# Side-chain changes in a minibinder against a RelE/ParE family toxin

The binder covered two helices and an adjoining strand of its target, a type II toxin-antitoxin system RelE/ParE family toxin from Bacteroidota. All structures and shifts in binding described here came from computation, not experiment.

Target: MYSLNIRLLAKEDIQEIVDYYDEKVPTVTDKFLTALFSDIELLKKNPLLFEKKYRDTRVRFMKHFPFGVHYRLVNNKVEILAVLHTSRNPKIWEER

Starting binder (94 residues): MEELIEEGLKLFKKALKSKKFQKFVEKKGKKLSPAKQRRAKRIKRQMANPEKVTKGDFLNFWLMFNPALPPKGAEELSEESLEAFIKELKKFVE

Predicted starting complex, target first:
């Protein structure tokens, strides 16, 4: 149905989170990645479930981690734009 | 993508036992950033106990080595790039 793409800036967001957990709480890293990719897979099935937060960008908030997965539907793709801490200023979201 | 991740995990467990793969990880690990070098050391530990390796461990490996071959760049992650990564990983188990 929809294909999936994780844009470079979102990949960098993910790598920064992983680097943080690997340094501070290494037992969490694999759980974070497992949960993140499970959430992303569900977006392929139901990409319209989450409301638009700014322009055409939607946010799925992770259940057990303090991050939101920011995405957009572009043609037949779910484009992951960012993975950002939920406390970040919404203006930063809009710059993506 | 879930099926590709499960296939990748199975291959990763097999590759962790391969001398060819072990040499590859050691050589490529020296070229990674310090944070990623720490993660490459985790793979060496996983080689001692491949049956305990998780989906998250495979995903971490993919993030670290994507694209594994050719050398990494600032490339986006996609189902196509994961398929290509899995094809390269298969070379270590065959």
């Amino acid at each position: 149905m929809y294909s999936l793409n994780i844009r470079l800036l979102a990949k960098e967001d993910i790598q920064e989170i992983v680097d943080y957990y690997d340094e501070k709480v290494p037992t969490v890293t694999d759980k974070f990645l497992t949960a993140l990719f499970s959430d992303i897979e569900l977006l392929k099935k139901n990409p319209l479930l989450f409301e638009k937060k700014y322009r055409d960008t939607r946010v799925r908030f992770m259940k057990h981690f303090p991050f939101g997965v920011h995405y957009r539907l572009v043609n037949n793709k779910v484009e992951i734009l960012a993975v950002l801490h939920t406390s970040r200023n919404p203006k930063i979201w809009e710059e993506r | 993508m879930e099926e590709l991740i499960e296939e990748g995990l199975k291959l990763f467990k097999k590759a962790l036992k391969s001398k060819k793969f072990q040499k590859f990880v050691e050589k490529k690990g020296k070229k990674l950033s310090p944070a990623k070098q720490r993660r490459a050391k985790r793979i060496k530990r996983q080689m001692a106990n491949p049956e305990k390796v998780t989906k998250g461990d495979f995903l971490n490996f993919w993030l670290m080595f994507n694209p594994a071959l050719p050398p990494k760049g600032a490339e986006e992650l996609s189902e196509e790039s994961l398929e290509a990564f899995i094809k390269e990983l298969k070379k270590f188990v065959e």

Every change was made in the binder, and each design was compared with the reference, the best sequence up to that point.

## Lys55Phe and Leu59Phe

This design was predicted to diminish binding sharply. In helix 4, Phe55 packed against target Leu33, Thr34 and Phe37, where lysine had only grazed Thr34. However, position 59 kept Leu33 but lost Phe37, and the backbone of binder Gly56 lost its hydrogen bond to Thr34. Two added rings may have crowded this hydrophobic patch.

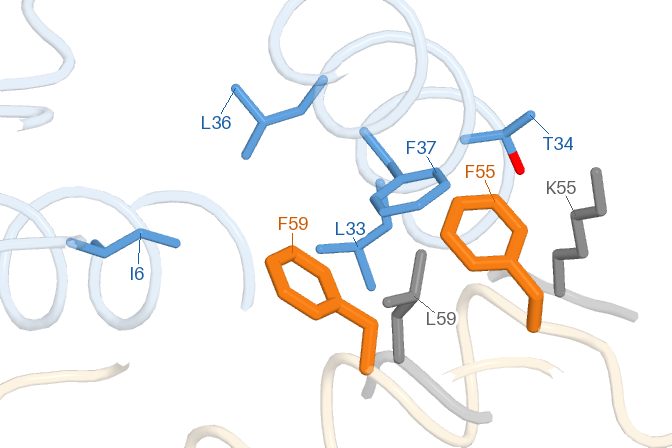
Leu59Phe and Lys55Phe near target Leu33, Thr34 and Phe37, with old side chains gray, new ones orange and target residues blue. Here and below, any dashes link polar atoms that lie close in one sampled model; the text follows the consensus of the predictions, so the two can differ.

## Arg38Ser and Ala74Ile

The calculation found no appreciable difference. Both arginine and serine at position 38 in helix 3 merely brushed the target's acidic patch around Asp19 and Glu23, and loop position 74 made no lasting contact.

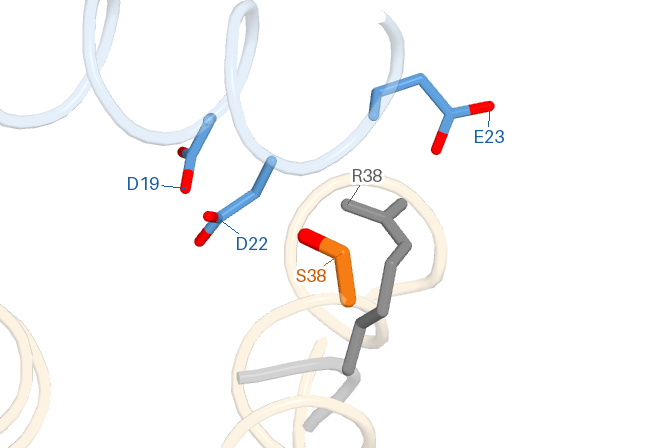
Arg38Ser beside target Asp19, Asp22 and Glu23.

## Ala35Arg and Glu79Tyr

The pair underperformed in silico. In helix 3, Arg35 lost alanine's packing on target Asp19, and binder Arg39 lost its salt bridge to that residue. In helix 5, uncharged Tyr79 gave up glutamate's salt bridge to target Lys44 and its packing on Leu4. Either lost charge pair could have contributed.

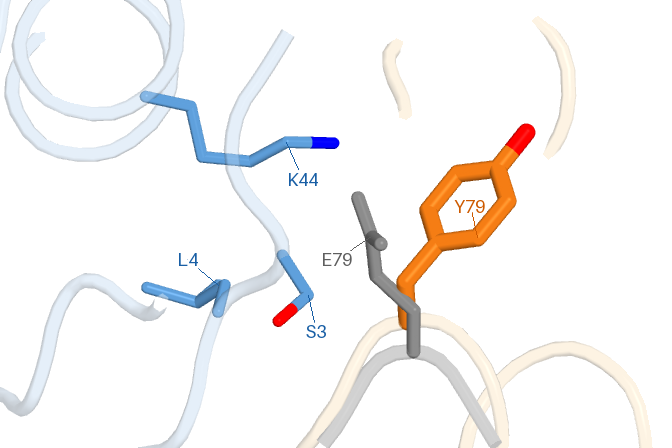
Glu79Tyr near target Ser3, Leu4 and Lys44.

## Ser78His and Glu79Gln

These changes were computed to be unfavorable. Loop residue His78 gained packing on target Asn5, but Gln79 scarcely reached Leu4 or Lys44. Glutamine resembles glutamate in shape, so this result and the tyrosine result together suggested that the negative charge mattered.

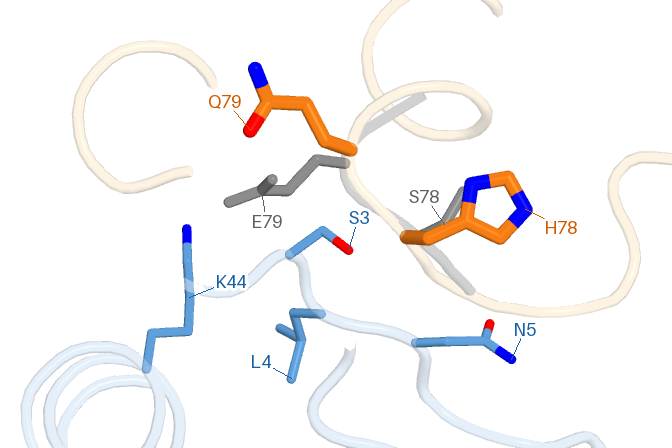
Glu79Gln and Ser78His near target Leu4, Asn5 and Lys44.

## Arg38Lys and Leu63Arg

The calculation strongly disfavored this design. It yielded no reliable binding arrangement, so new contacts could not be assigned. Leu63 in helix 4 had rested on target Ile14 and Leu33, and placing a charge against those nonpolar residues was a likelier cause than the conservative change at peripheral position 38.

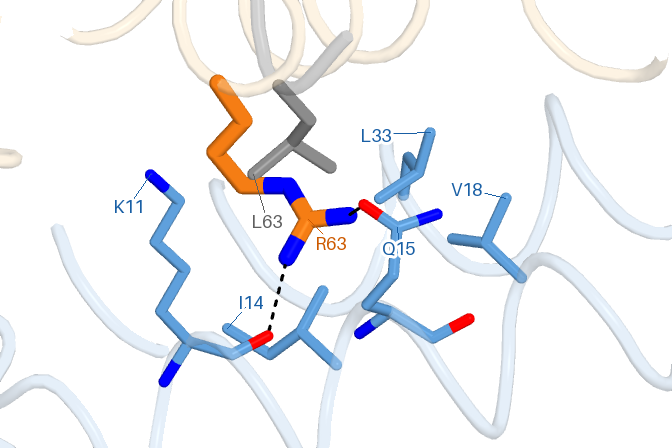
Leu63Arg with target Ile14, Gln15 and Leu33.

## Leu59Ile and Glu76Asp

Predicted binding was essentially unchanged. Ile59 preserved leucine's contacts with target Leu33 and Phe37. Loop residue Asp76 kept glutamate's hydrogen bond to target Asn5 and packing on Arg7, and formed a hydrogen bond to the Leu8 backbone. Similar chemistry apparently sufficed at both sites.

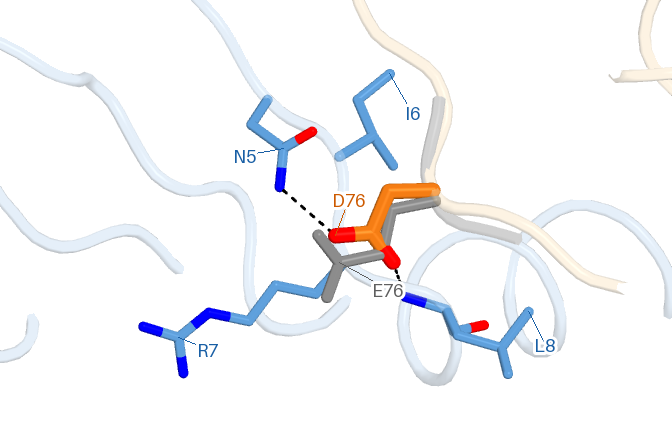
Glu76Asp along target Asn5, Ile6, Arg7 and Leu8.

## Leu63Val and Ser78Gly

This design matched the reference in silico. Val63 kept the backbone hydrogen bond to target Gln15 and exchanged Ile14 and Leu33 for Phe37, while binder Met64 gained packing on Gln15 and Val18, perhaps compensating for the smaller side chain. The Gly56 hydrogen bond disappeared again, and position 78 stayed marginal.

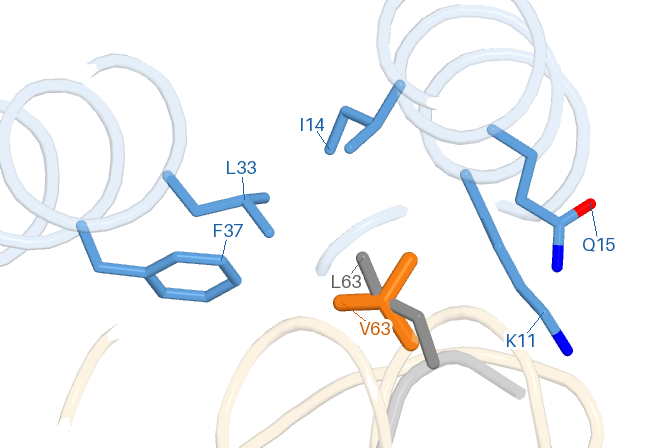
Leu63Val among target Ile14, Gln15, Leu33 and Phe37.

## Lys10Glu and Arg42His

The design outperformed the reference in silico and replaced it. In helix 3, Arg42 had formed a salt bridge with target Asp22 and a hydrogen bond to the Pro26 backbone, whereas His42 only hydrogen-bonded to Asp22. Position 10 in helix 1 had no stable target contact. The contacts did not explain the gain.

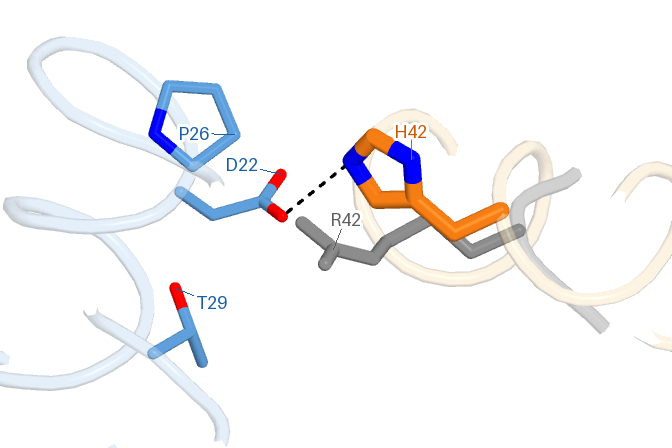
Arg42His near target Asp22, Pro26 and Thr29.

## Lys36Ser, Lys41Glu and Asn66His

The calculation had no preference between this design and the reference. In helix 3, Ser36 lost lysine's faint contact with target Gln15, and binder position 41 remained unengaged. His66 in helix 4 grazed target Lys11, as asparagine had. The His42 hydrogen bond to Asp22 was lost without evident cost.

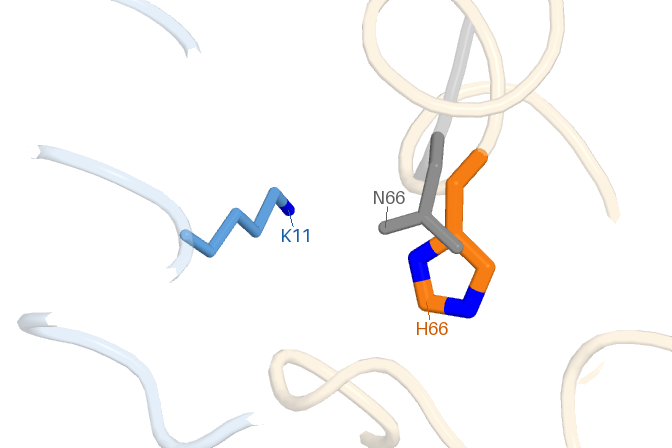
Asn66His beside target Lys11.

## Lys28Glu and Ala35Lys

These changes were predicted to boost binding, and both entered the reference. Lys35 packed against target Asp19, which alanine by then hardly reached. A positive side chain plausibly suited this acidic surface, although no salt bridge appeared and arginine had not engaged it earlier. Glu28 in helix 2 made no lasting contact, but its contribution could not be separated.

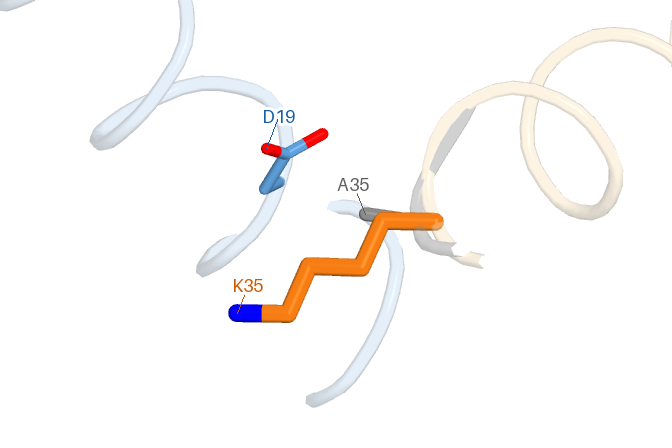
Ala35Lys beside target Asp19.

## Lys35Glu, Trp62Asp and Glu75Leu

This combination was computed to be highly unfavorable. The binder adopted a different pose, in which Glu35 had left target Asp19 and Asp62 in helix 4 lacked tryptophan's packing on Phe37. Loop position 75 traded a backbone hydrogen bond to target Lys11 for backbone pairing and packing with Ile6. Charge repulsion and the lost aromatic contact were both plausible causes.

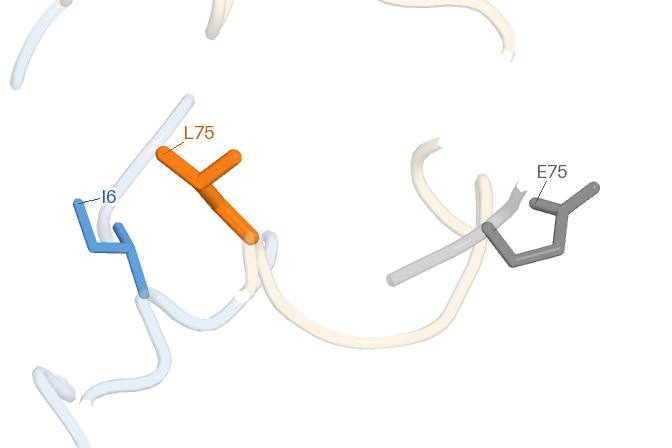
Glu75Leu near target Ile6, with the old binder laid onto the new pose.

## Lys35Tyr and Glu76Ser

The design underperformed by a wide margin in silico. Tyr35 lost the contact with target Asp19, and binder Arg39 lost a hydrogen bond to Gln15. Ser76 still hydrogen-bonded to target Asn5 but no longer packed on it. Unlike aspartate, serine also removed the negative charge beside target Arg7, which may have added to the loss.

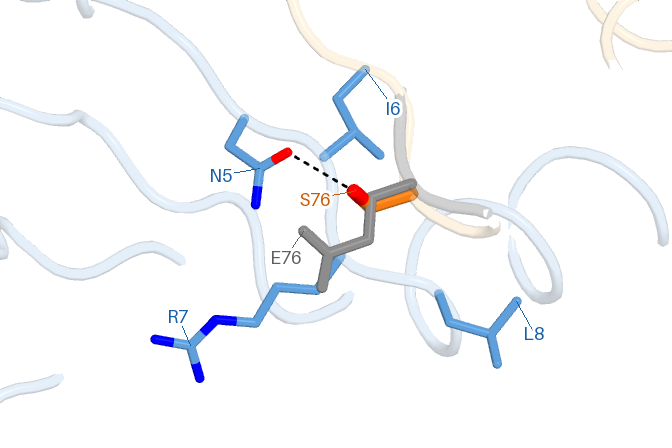
Glu76Ser along target Asn5, Ile6, Arg7 and Leu8.

## Lys35Gly, Asp57Leu and Leu77Phe

A large drop in binding was predicted. Gly35 lost target Asp19 and may have loosened helix 3. Leu57 in helix 4 removed a like-charge pairing with target Asp30, while loop residue Phe77 retained leucine's contacts with Ile6 and Lys11. Elsewhere, binder His42, Leu63 and Glu75 lost contacts with Asp22, Leu33 and Lys11, respectively, suggesting a widespread disturbance.

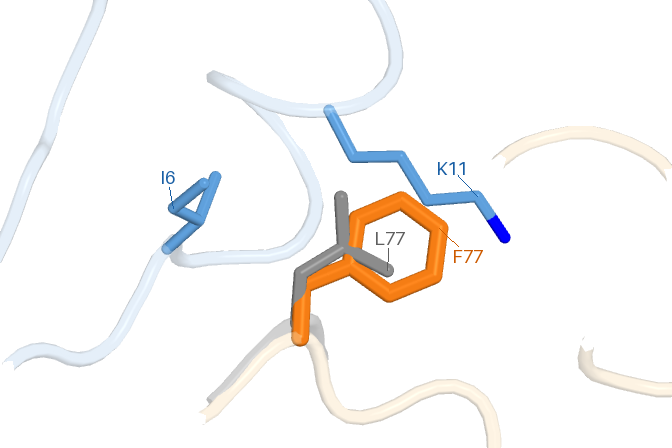
Leu77Phe against target Ile6 and Lys11.

## Glu6Lys, Val53Ala and Pro70Val

The calculation favored this design, which became the reference. Position 6 in helix 1 and loop positions 53 and 70 had no persistent target contact before or after. Any benefit was presumably indirect, perhaps through the binder's own conformation, and could not be assigned to one change.

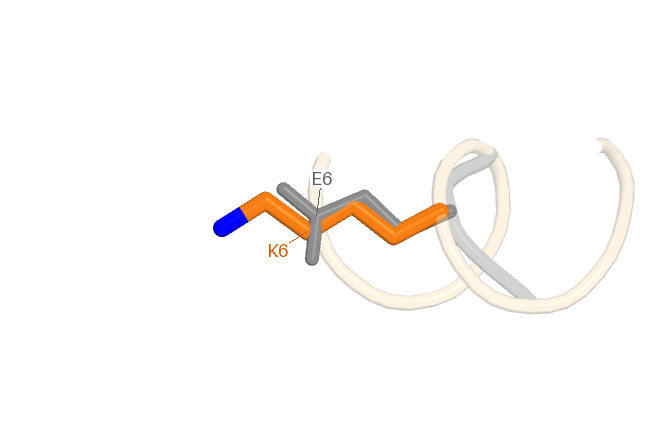
Glu6Lys, with no target residue close enough to be drawn.

## Lys36Ser, Asn66His and Lys72Pro

These changes were predicted to diminish binding. Ser36 lost light contacts with target Gln15 and Asp19, His66 brushed Lys11, and loop position 72 stayed unengaged. Binder Arg39 and Glu75 lost hydrogen bonds to Gln15 and Lys11, which new ones from Gly56 to Asp30 and Glu79 to Leu4 apparently did not offset.

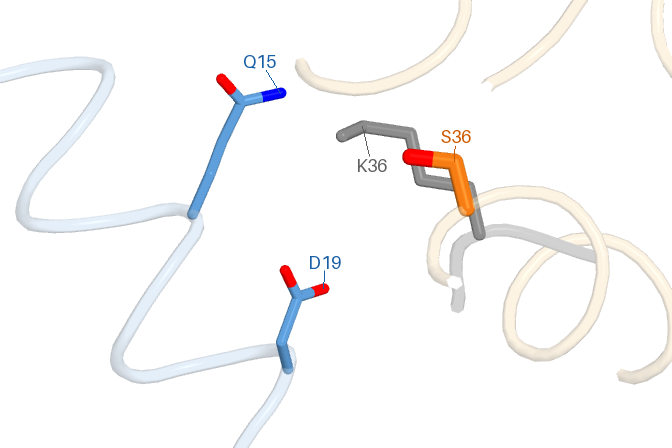
Lys36Ser near target Gln15 and Asp19.

## Lys36Ser, Asp57Gln and Glu88Gln

This design was strongly disfavored by the calculation. Gln57 replaced the like-charge pairing with a hydrogen bond and packing on target Asp30, which in principle suited that site. Ser36 again lost its light contacts, position 88 in helix 5 made none, and the backbone hydrogen bond to target Lys11 shifted from binder Glu75 to Ala74. These differences did not account for so large a loss.

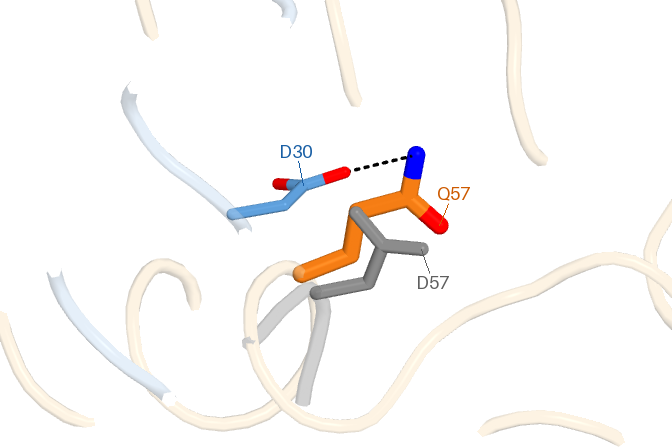
Asp57Gln beside target Asp30.

## Lys14Glu and Lys36Ser

The pair was computed to be very unfavorable. Neither Glu14 in helix 1 nor Ser36 held a target contact, and binder Leu63, Glu75 and Glu76 lost contacts with target Leu33, Lys11 and Leu8, respectively. Lys36 may have helped attract the acidic patch in this reference, but its replacement had been tolerated in an earlier one and was never tested alone.

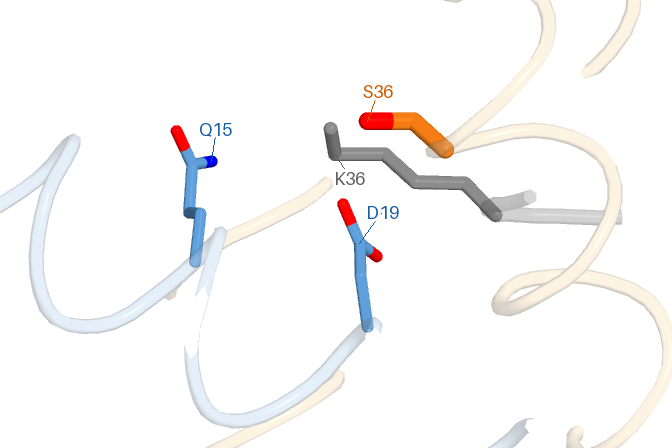
Lys36Ser with target Gln15 and Asp19.

## Lys27Glu and Arg45Glu

The computed effect was negligible. Position 27 in helix 2 and position 45 in helix 3 had no lasting target contacts, which probably explained their tolerance of charge reversal.

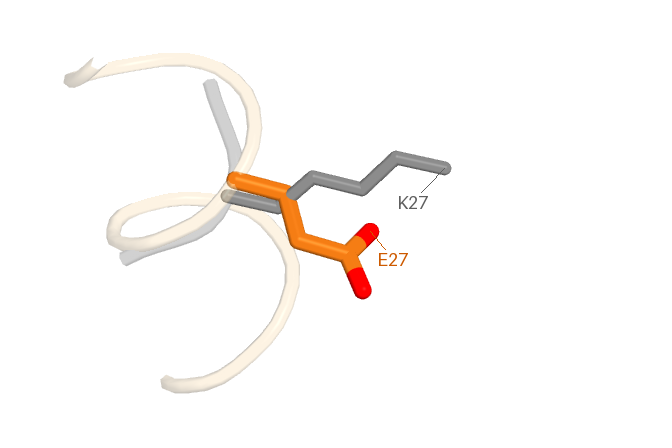
Lys27Glu, with no target residue near enough to be shown.

## The resulting binder

The best design overall carried Glu6Lys, Lys10Glu, Lys28Glu, Ala35Lys, Arg42His, Val53Ala and Pro70Val. It far outperformed the starting binder in silico, and its interface was predicted with confidence.

Final binder: MEELIKEGLELFKKALKSKKFQKFVEKEGKKLSPKKQRRAKHIKRQMANPEKATKGDFLNFWLMFNPALVPKGAEELSEESLEAFIKELKKFVE

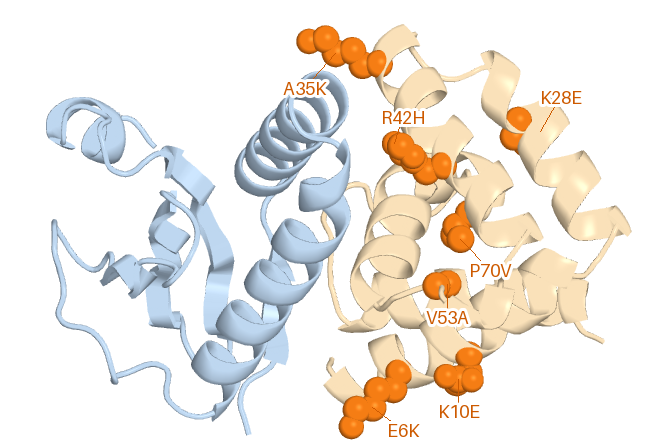
The whole final complex, with the target pale blue, the binder pale orange and side chains that differ from the start as orange spheres.

## What the predictions favored against this target

Because changes always came in groups, preferences at single positions remained inferences. The predictions favored nonpolar cover over target Leu33 and Phe37, supplied by binder Met1, Ile5, Leu59, Trp62 and Leu63. Isoleucine at 59 and valine at 63 were tolerated, whereas designs with charge at 62 or 63, or phenylalanines at both 55 and 59, fared much worse.

Facing target Asp19 and Asp22, the favored binder residues were Lys35, Arg39 and a hydrogen-bond donor such as His42, with Lys36 best retained. Every design that replaced Lys35 fell far behind.

Along the target's strand, binder Leu77 paired its backbone with Ile6, and the calculations favored an acidic residue at 76, beside target Asn5 and Arg7, and glutamate at 79, opposite Lys44. They gave no support to neutralizing either position, or to replacing binder Asp57 simply because it lay near target Asp30.